A tyrosine sat in the middle of the site, on a face of β-strands bordered by charged loops. The target was an SH3 domain-containing protein from Ascaridoidea, possibly a single domain of it, and the binder was a 112-residue nanobody.

Target sequence: MMTSSENNTSNAEHEIRNDDKTKQICRVLYDFNANADDEITIKAGDCVIIEGRINDDWLYGYTISDKSKTGRFPTTYVTQ

Starting nanobody: EVQLVESGGGLVQAGGSLRLSCVASGIIVSSNRLAWYRQPPGNERDWVATIKGGIVWYADSVKGRFTVSRDNAKNTLYLQMNSLEPEDTATYYCWDFDDDIWGQGTLVTVSS

Computed backbone of the complex, before any changes:
Amino acid sequence: MMTSSENNTSNAEHEIRNDDKTKQICRVLYDFNANADDEITIKAGDCVIIEGRINDDWLYGYTISDKSKTGRFPTTYVTQ
Amino acid sequence: EVQLVESGGGLVQAGGSLRLSCVASGIIVSSNRLAWYRQPPGNERDWVATIKGGIVWYADSVKGRFTVSRDNAKNTLYLQMNSLEPEDTATYYCWDFDDDIWGQGTLVTVSS
């Protein structure tokens, strides 16, 4: 896997969305329905931006389609 | 217009504690999605924690040692850092996701 920082990108190319320069974008493999207030629902075929890792089982991030949807989702439900 | 100002960084010995502050203007701290990030020397920025509403998410590397809180009367976000390790050495940034505004950062150095 390659991060956006290794894509021959100039330092200023992504200044509009500063937080997107170093973040991993992953495709959702399976539907996951939120079961708690700190989880988000994600749907297969969508993409998520990973802000970071909570533990072996959970990632933290938000959906590209609706950035207001933020929370944790299962590590194994997205490609890495 | 929207402005975030971090403070509270400094030099501390391993095992020590610091509290960082992020004073906001132009937004209401209790309503925005706010985050702490850190950039270790020579490395990329890493996510530390995010607060939205009454919910906080923490990165694996800081959970149990760092606590996010806020003081709505002072419009200020805090990061309480305990049990500091040399690996916590970084410039710490407050970030407003909703407006895509970063503070200037505050340097934390943890000596062994």

All structures were modeled, and every verdict on binding was predicted from them rather than measured. Numbering runs sequentially along each chain, without an antibody scheme.

That tyrosine, the target's Y60, initially lay against the nanobody's framework W47 and CDR2 residues T50 and W57. Nearby, R33 in CDR1 hydrogen-bonded to target T70, and F97 in CDR3 rested on target Y62 and K67.

Following two CDR3 replacements, F to W at position 97 and D to E at position 100, the complex showed impaired predicted binding. The larger ring left target Y62 and K67 for K23 and E51, hydrogen-bonding to the latter, while binder E100 found no steady partner. Binder K52 also lost its bond to the backbone of target S68. The relocated ring may have cost more than it gained.

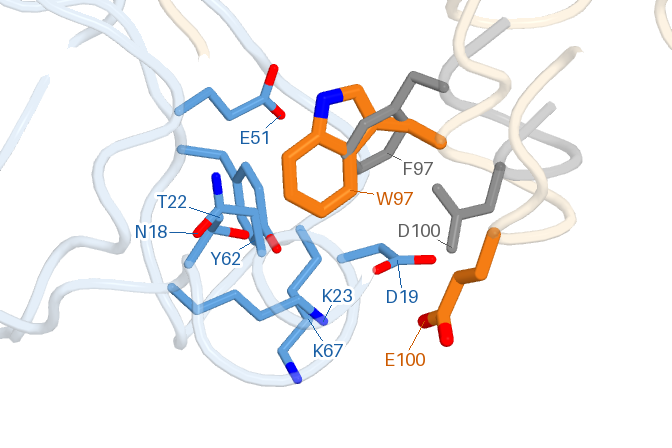
F to W at position 97 and D to E at position 100, with old side chains gray, new ones orange, and target residues including K23, E51, Y62 and K67 blue. Throughout, dashed lines are the polar contacts of just the one model drawn; the text goes by what most predictions agree on, which may be fewer bonds.

The design with A to G at position 59 and F to L at position 97 behaved as a severely compromised binder in the model. It could not be placed reliably, leaving no contacts to interpret. Glycine may have loosened CDR2, or leucine may have been a poor substitute for a ring against target Y62.

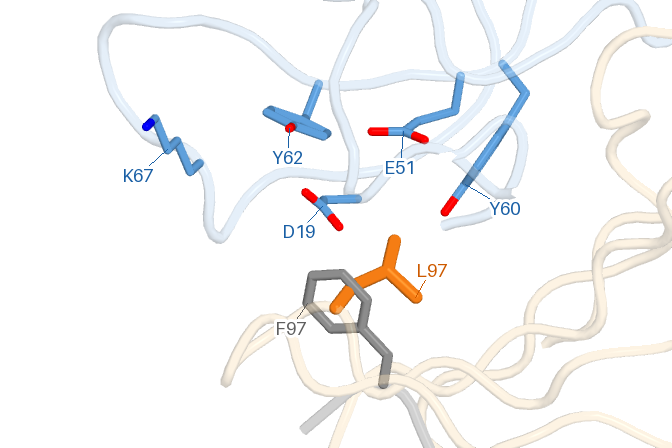
F to L at position 97, with target E51, Y60, Y62 and K67.

It seemed that D to N at position 100, placed in the working design, was highly unfavorable to predicted binding. The aspartate had only grazed target I16, R17 and N18, yet its neutral counterpart left the complex without a dependable arrangement. Such light contacts did not explain the loss.

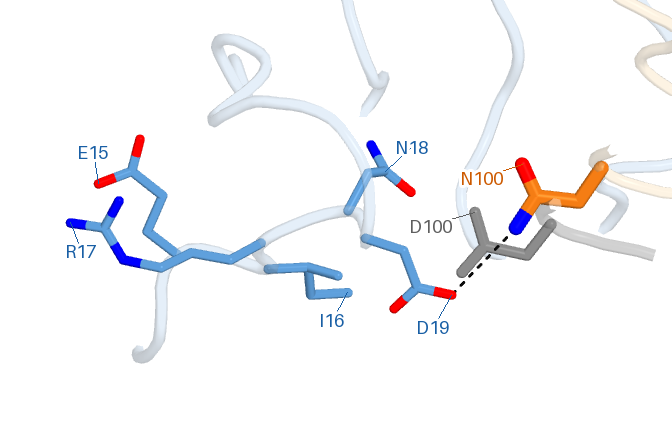
D to N at position 100, with target I16, R17 and N18.

Against the target, T to W at position 50 with W to N at position 95 made for a far worse predicted binder. No trustworthy pose emerged. Tryptophan may have crowded target Y60, where threonine had fitted, though removing the CDR3 ring that brushed target K23 and E51 could also have mattered.

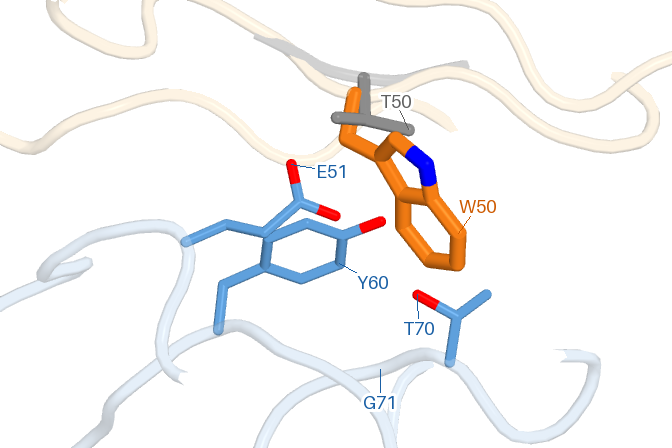
T to W at position 50, overlaid on the earlier pose, with target E51, Y60, T70 and G71.

Following T to S at position 50 and D to E at position 100, the complex showed improved predicted binding. The smaller serine stayed against target Y60, and the longer acid just reached target K67. Binder D60 gave up its salt bridge and backbone bond to target R53 for hydrogen bonds to the I54 backbone and N55, while binder W47 gained contact with target R53. Neither replacement could be credited alone, and both entered the working design.

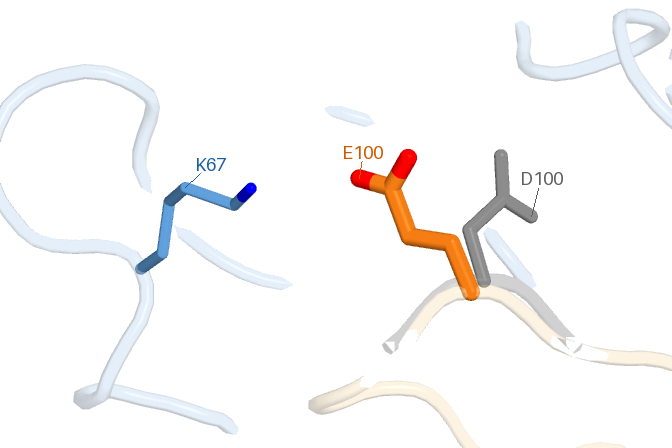
D to E at position 100 beside target K67, with the earlier binder overlaid on the new pose.

The design with F to Y at position 97 behaved as a compromised binder in the prediction. Phenylalanine had rested on target Y62 and K67, whereas tyrosine only skimmed E51, Y60 and Y62. The nanobody shifted, and its R33 lost polar links to target E51 and Y60. The added hydroxyl apparently suited this spot poorly.

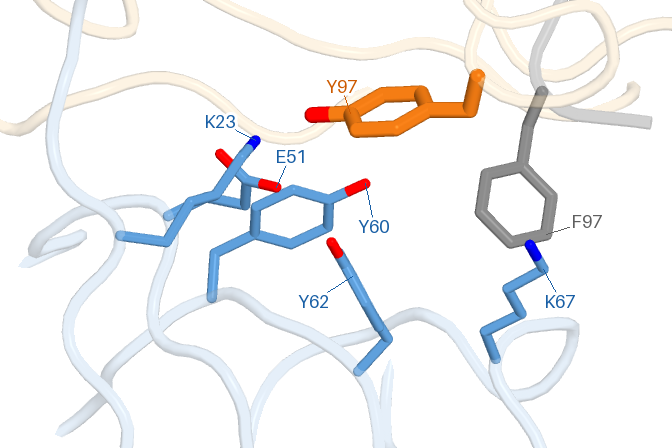
F to Y at position 97, with target E51, Y60, Y62 and K67.

Together, W to M at position 57 and A to M at position 59 seemed highly unfavorable to modeled binding. In a shifted pose, M57 still touched target D38 and Y60 but traded T70 and G71 for I54 and R72, and it lacked tryptophan's hydrogen bond to the D38 backbone. Binder M59, like alanine, merely brushed target R53 and I54, so the missing indole was the likelier cause.

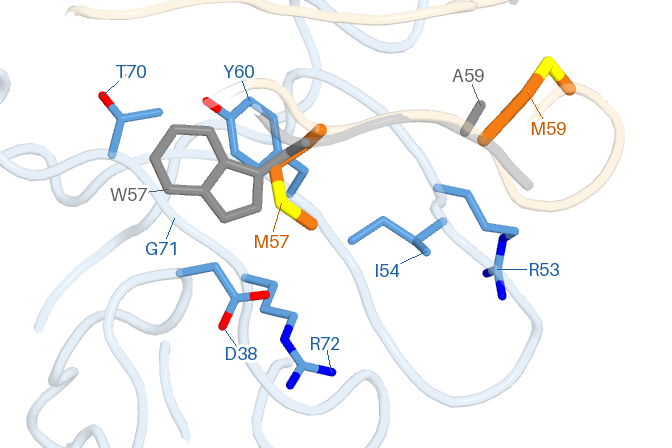
W to M at position 57 and A to M at position 59, with target D38, R53, I54 and Y60.

Against the target, Y to F at position 58 made for a far worse predicted binder. Either ring at this CDR2 position made only glancing contact with target I54. The pose moved when the hydroxyl went, but the contacts offered no explanation.

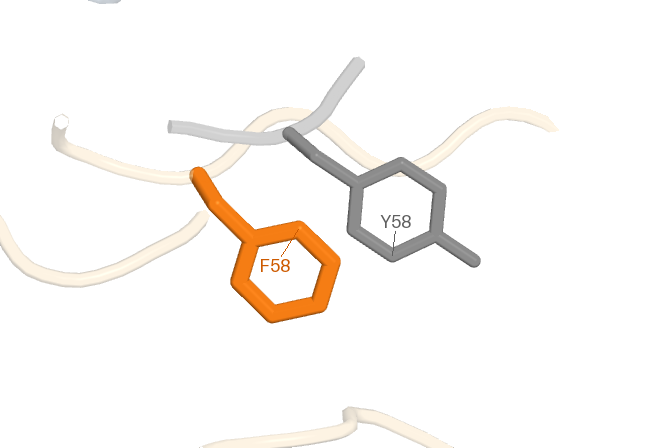
Y to F at position 58, with no target residue close enough to draw.

Following I to T at position 55 and D to N at position 99, computed binding improved. Threonine in CDR2 kept contact with target D38 and released D37, while position 99 in CDR3 had no steady partner before or after. As the pose shifted, binder R33 exchanged its links to target E51 and Y60 for a bond to the K67 backbone. A small polar residue may have suited the acidic loop, or the lost charge may have helped indirectly. Both replacements were carried forward.

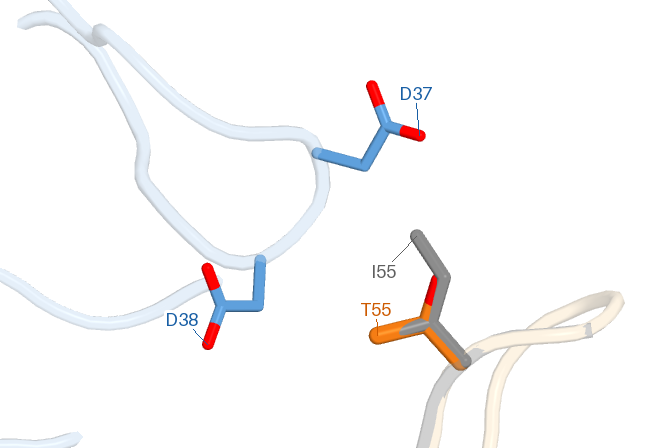
I to T at position 55, with target D37 and D38.

The design with R to G at position 33 and T to D at position 55 was predicted to be a badly compromised binder. It found no reliable placement. Glycine removed the side chain lying on target T70, and aspartate brought a negative charge beside target D38, so either could have been responsible.

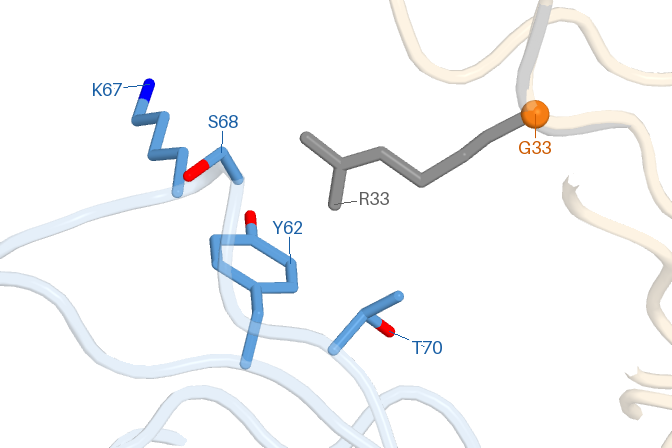
R to G at position 33, overlaid on the earlier pose, with target Y62, K67, S68 and T70.

It seemed that W to I at position 57, placed in the working design, was very unfavorable to predicted binding. Isoleucine touched target D38, I54 and Y60, but lost T70, G71 and the hydrogen bond to the D38 backbone. A new salt bridge from binder E100 to target K67 did not compensate. Hydrophobic character alone appeared insufficient at position 57.

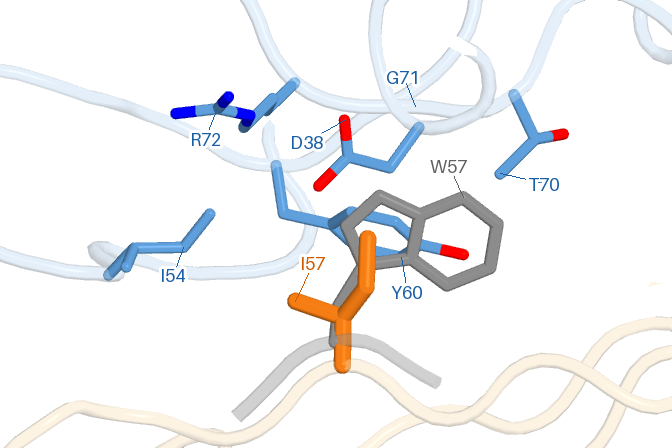
W to I at position 57, with target D38, I54, Y60, T70 and G71.

Against the target, R to S at position 33 with F to Q at position 97 made for a much worse binder in the model. No credible complex resulted. The pair removed side chains that had covered target T70, Y62 and K67, which probably left too little support on that side.

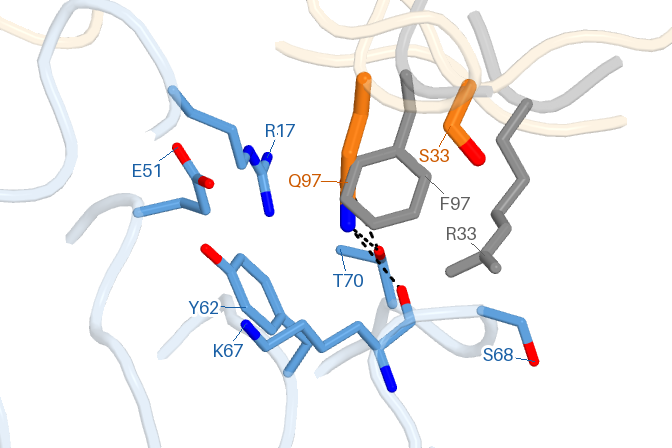
R to S at position 33 and F to Q at position 97, with target Y62, K67, S68 and T70.

Following A to V at position 59, the complex showed improved predicted binding, and valine joined the working design. Like alanine, it only brushed target R53 and I54, and binder W47 lost its contact with R53. The contacts did not account for the gain, although a compact branched side chain may have steadied the end of CDR2.

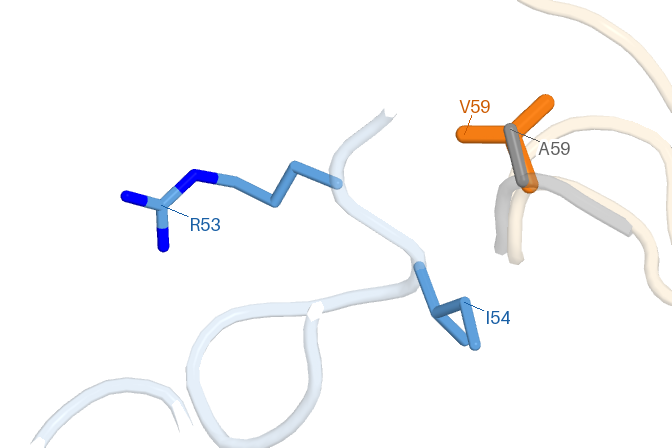
A to V at position 59, with target R53 and I54.

The design with E to I at position 100 and I to Q at position 101 behaved as a severely compromised binder in the prediction. In the working design, E100 had formed a salt bridge with target K67, and I101 had leaned on target H14. Neither new residue held a steady contact, the pose moved, and binder F97 slipped off target K67. Reversing the polar and nonpolar positions apparently mismatched CDR3 with its partners.

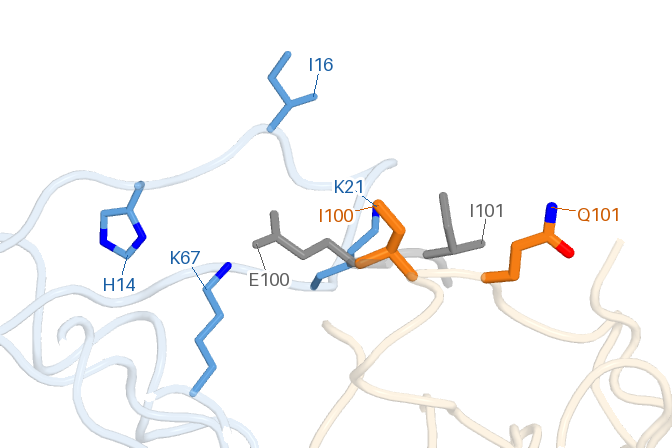
E to I at position 100 and I to Q at position 101, with target H14 and K67.

On its own, W to S at position 57 seemed strongly unfavorable to computed binding. The nanobody shifted, and serine retained only target Y60, losing D38, T70 and G71. As with methionine and isoleucine, the likely shortfall was a broad ring that could also donate a hydrogen bond.

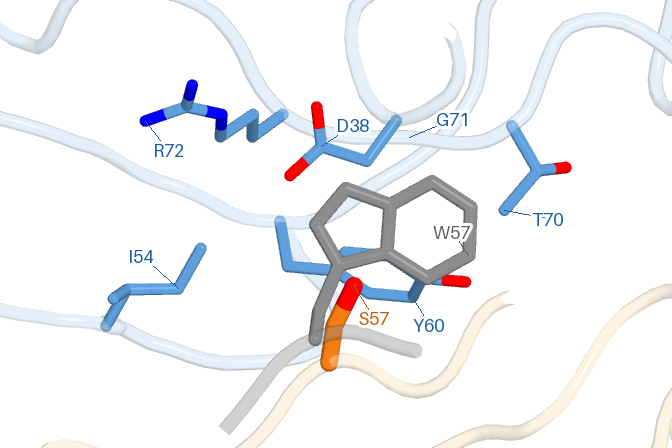
W to S at position 57, with target D38, Y60, T70 and G71.

Against the target, T to I at position 55 with Y to L at position 58 made for an essentially unchanged predicted binder, and the pair was not kept. Isoleucine regained target D37, and leucine grazed target I54 as tyrosine had. Unless the effects canceled, neither threonine at 55 nor a ring at 58 was essential here.

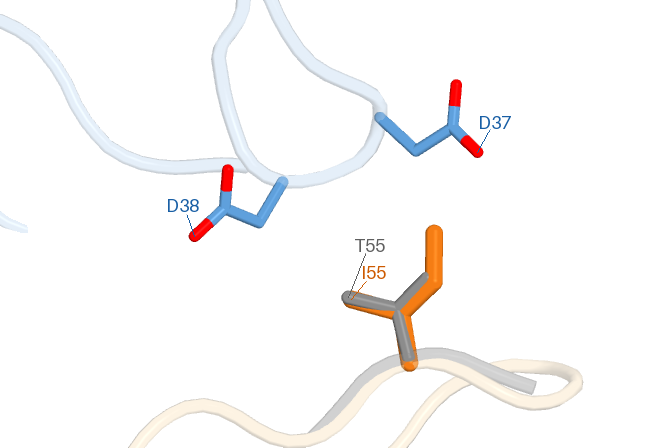
T to I at position 55, with target D37 and D38.

Following R to D at position 33 and T to S at position 55, modeled binding was greatly impaired. The new residues lost hold of target T70 and D38, respectively. In the shifted pose, binder K52 and W57 also lost their hydrogen bonds to the target backbone. Charge reversal near target E51 was a plausible cause, but it was not tested alone.

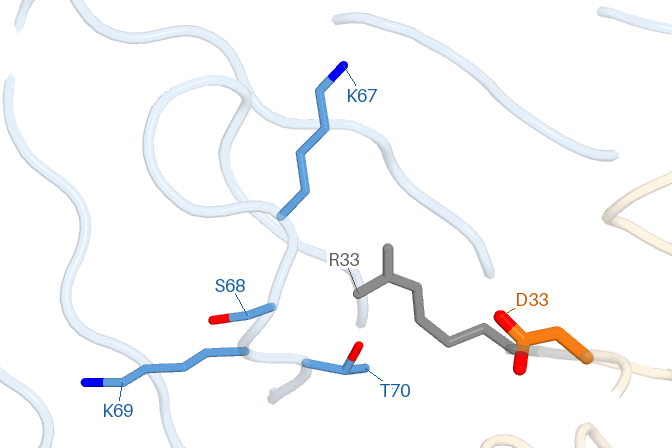
R to D at position 33, with target K67, S68, K69 and T70.

The design with Y to F at position 58, now made in the updated background, was predicted to be about equivalent to the working design and was not adopted. Both rings again only grazed target I54. The earlier large penalty therefore seemed to depend on the surrounding sequence, in a way the contacts did not reveal.

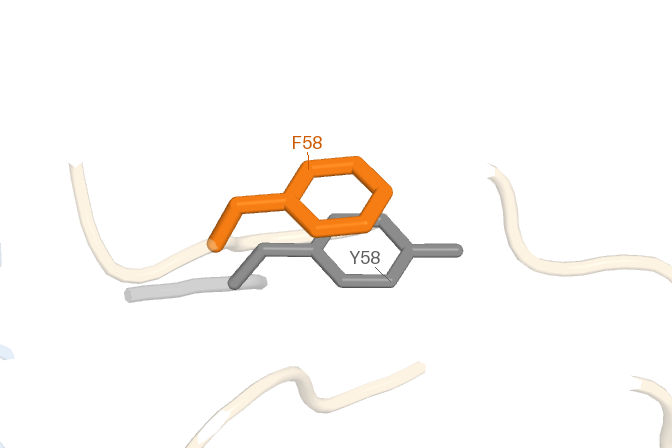
Y to F at position 58, with no target residue near enough to show.

The best design overall carried T to S at position 50, I to T at position 55, A to V at position 59, D to N at position 99 and D to E at position 100. Its predicted binding was far better than the starting nanobody's, and its interface was modeled with confidence.

Final nanobody: EVQLVESGGGLVQAGGSLRLSCVASGIIVSSNRLAWYRQPPGNERDWVASIKGGTVWYVDSVKGRFTVSRDNAKNTLYLQMNSLEPEDTATYYCWDFDNEIWGQGTLVTVSS

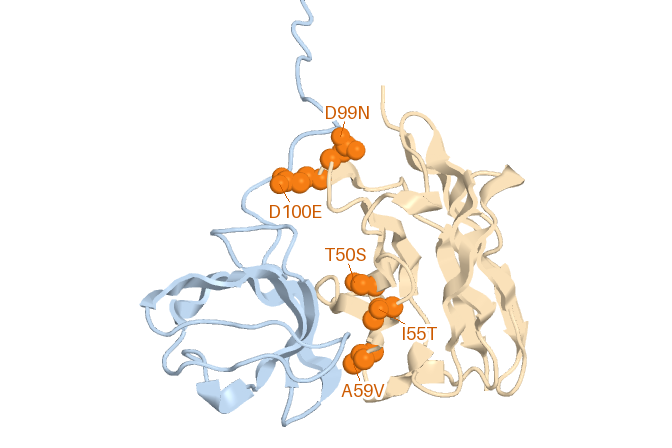
The whole final complex, with the target pale blue, the binder pale orange and side chains that differ from the start as orange spheres.

The predictions favored a binder that surrounded target Y60 with W47, a small hydroxyl-bearing residue at 50 and, most clearly, tryptophan at 57, which spanned to target T70 and G71 while bonding to the D38 backbone. They also favored phenylalanine at 97 against target Y62 and K67. Arginine at 33 on target T70, glutamate at 100 by target K67 and isoleucine at 101 on target H14 looked valuable, though that evidence came from paired replacements. Binder K52 and D60, never replaced, supplied hydrogen bonds to target S68 and to I54 and N55. Valine was preferred to alanine at 59, and either threonine or isoleucine appeared acceptable at 55. The models argued against shrinking W57, replacing F97 or removing R33 and, less certainly, against bulk at 50, an acid at 55 or a neutral residue at 100. Replacements at 58 were tolerated only in the later background and would need checking in any new one.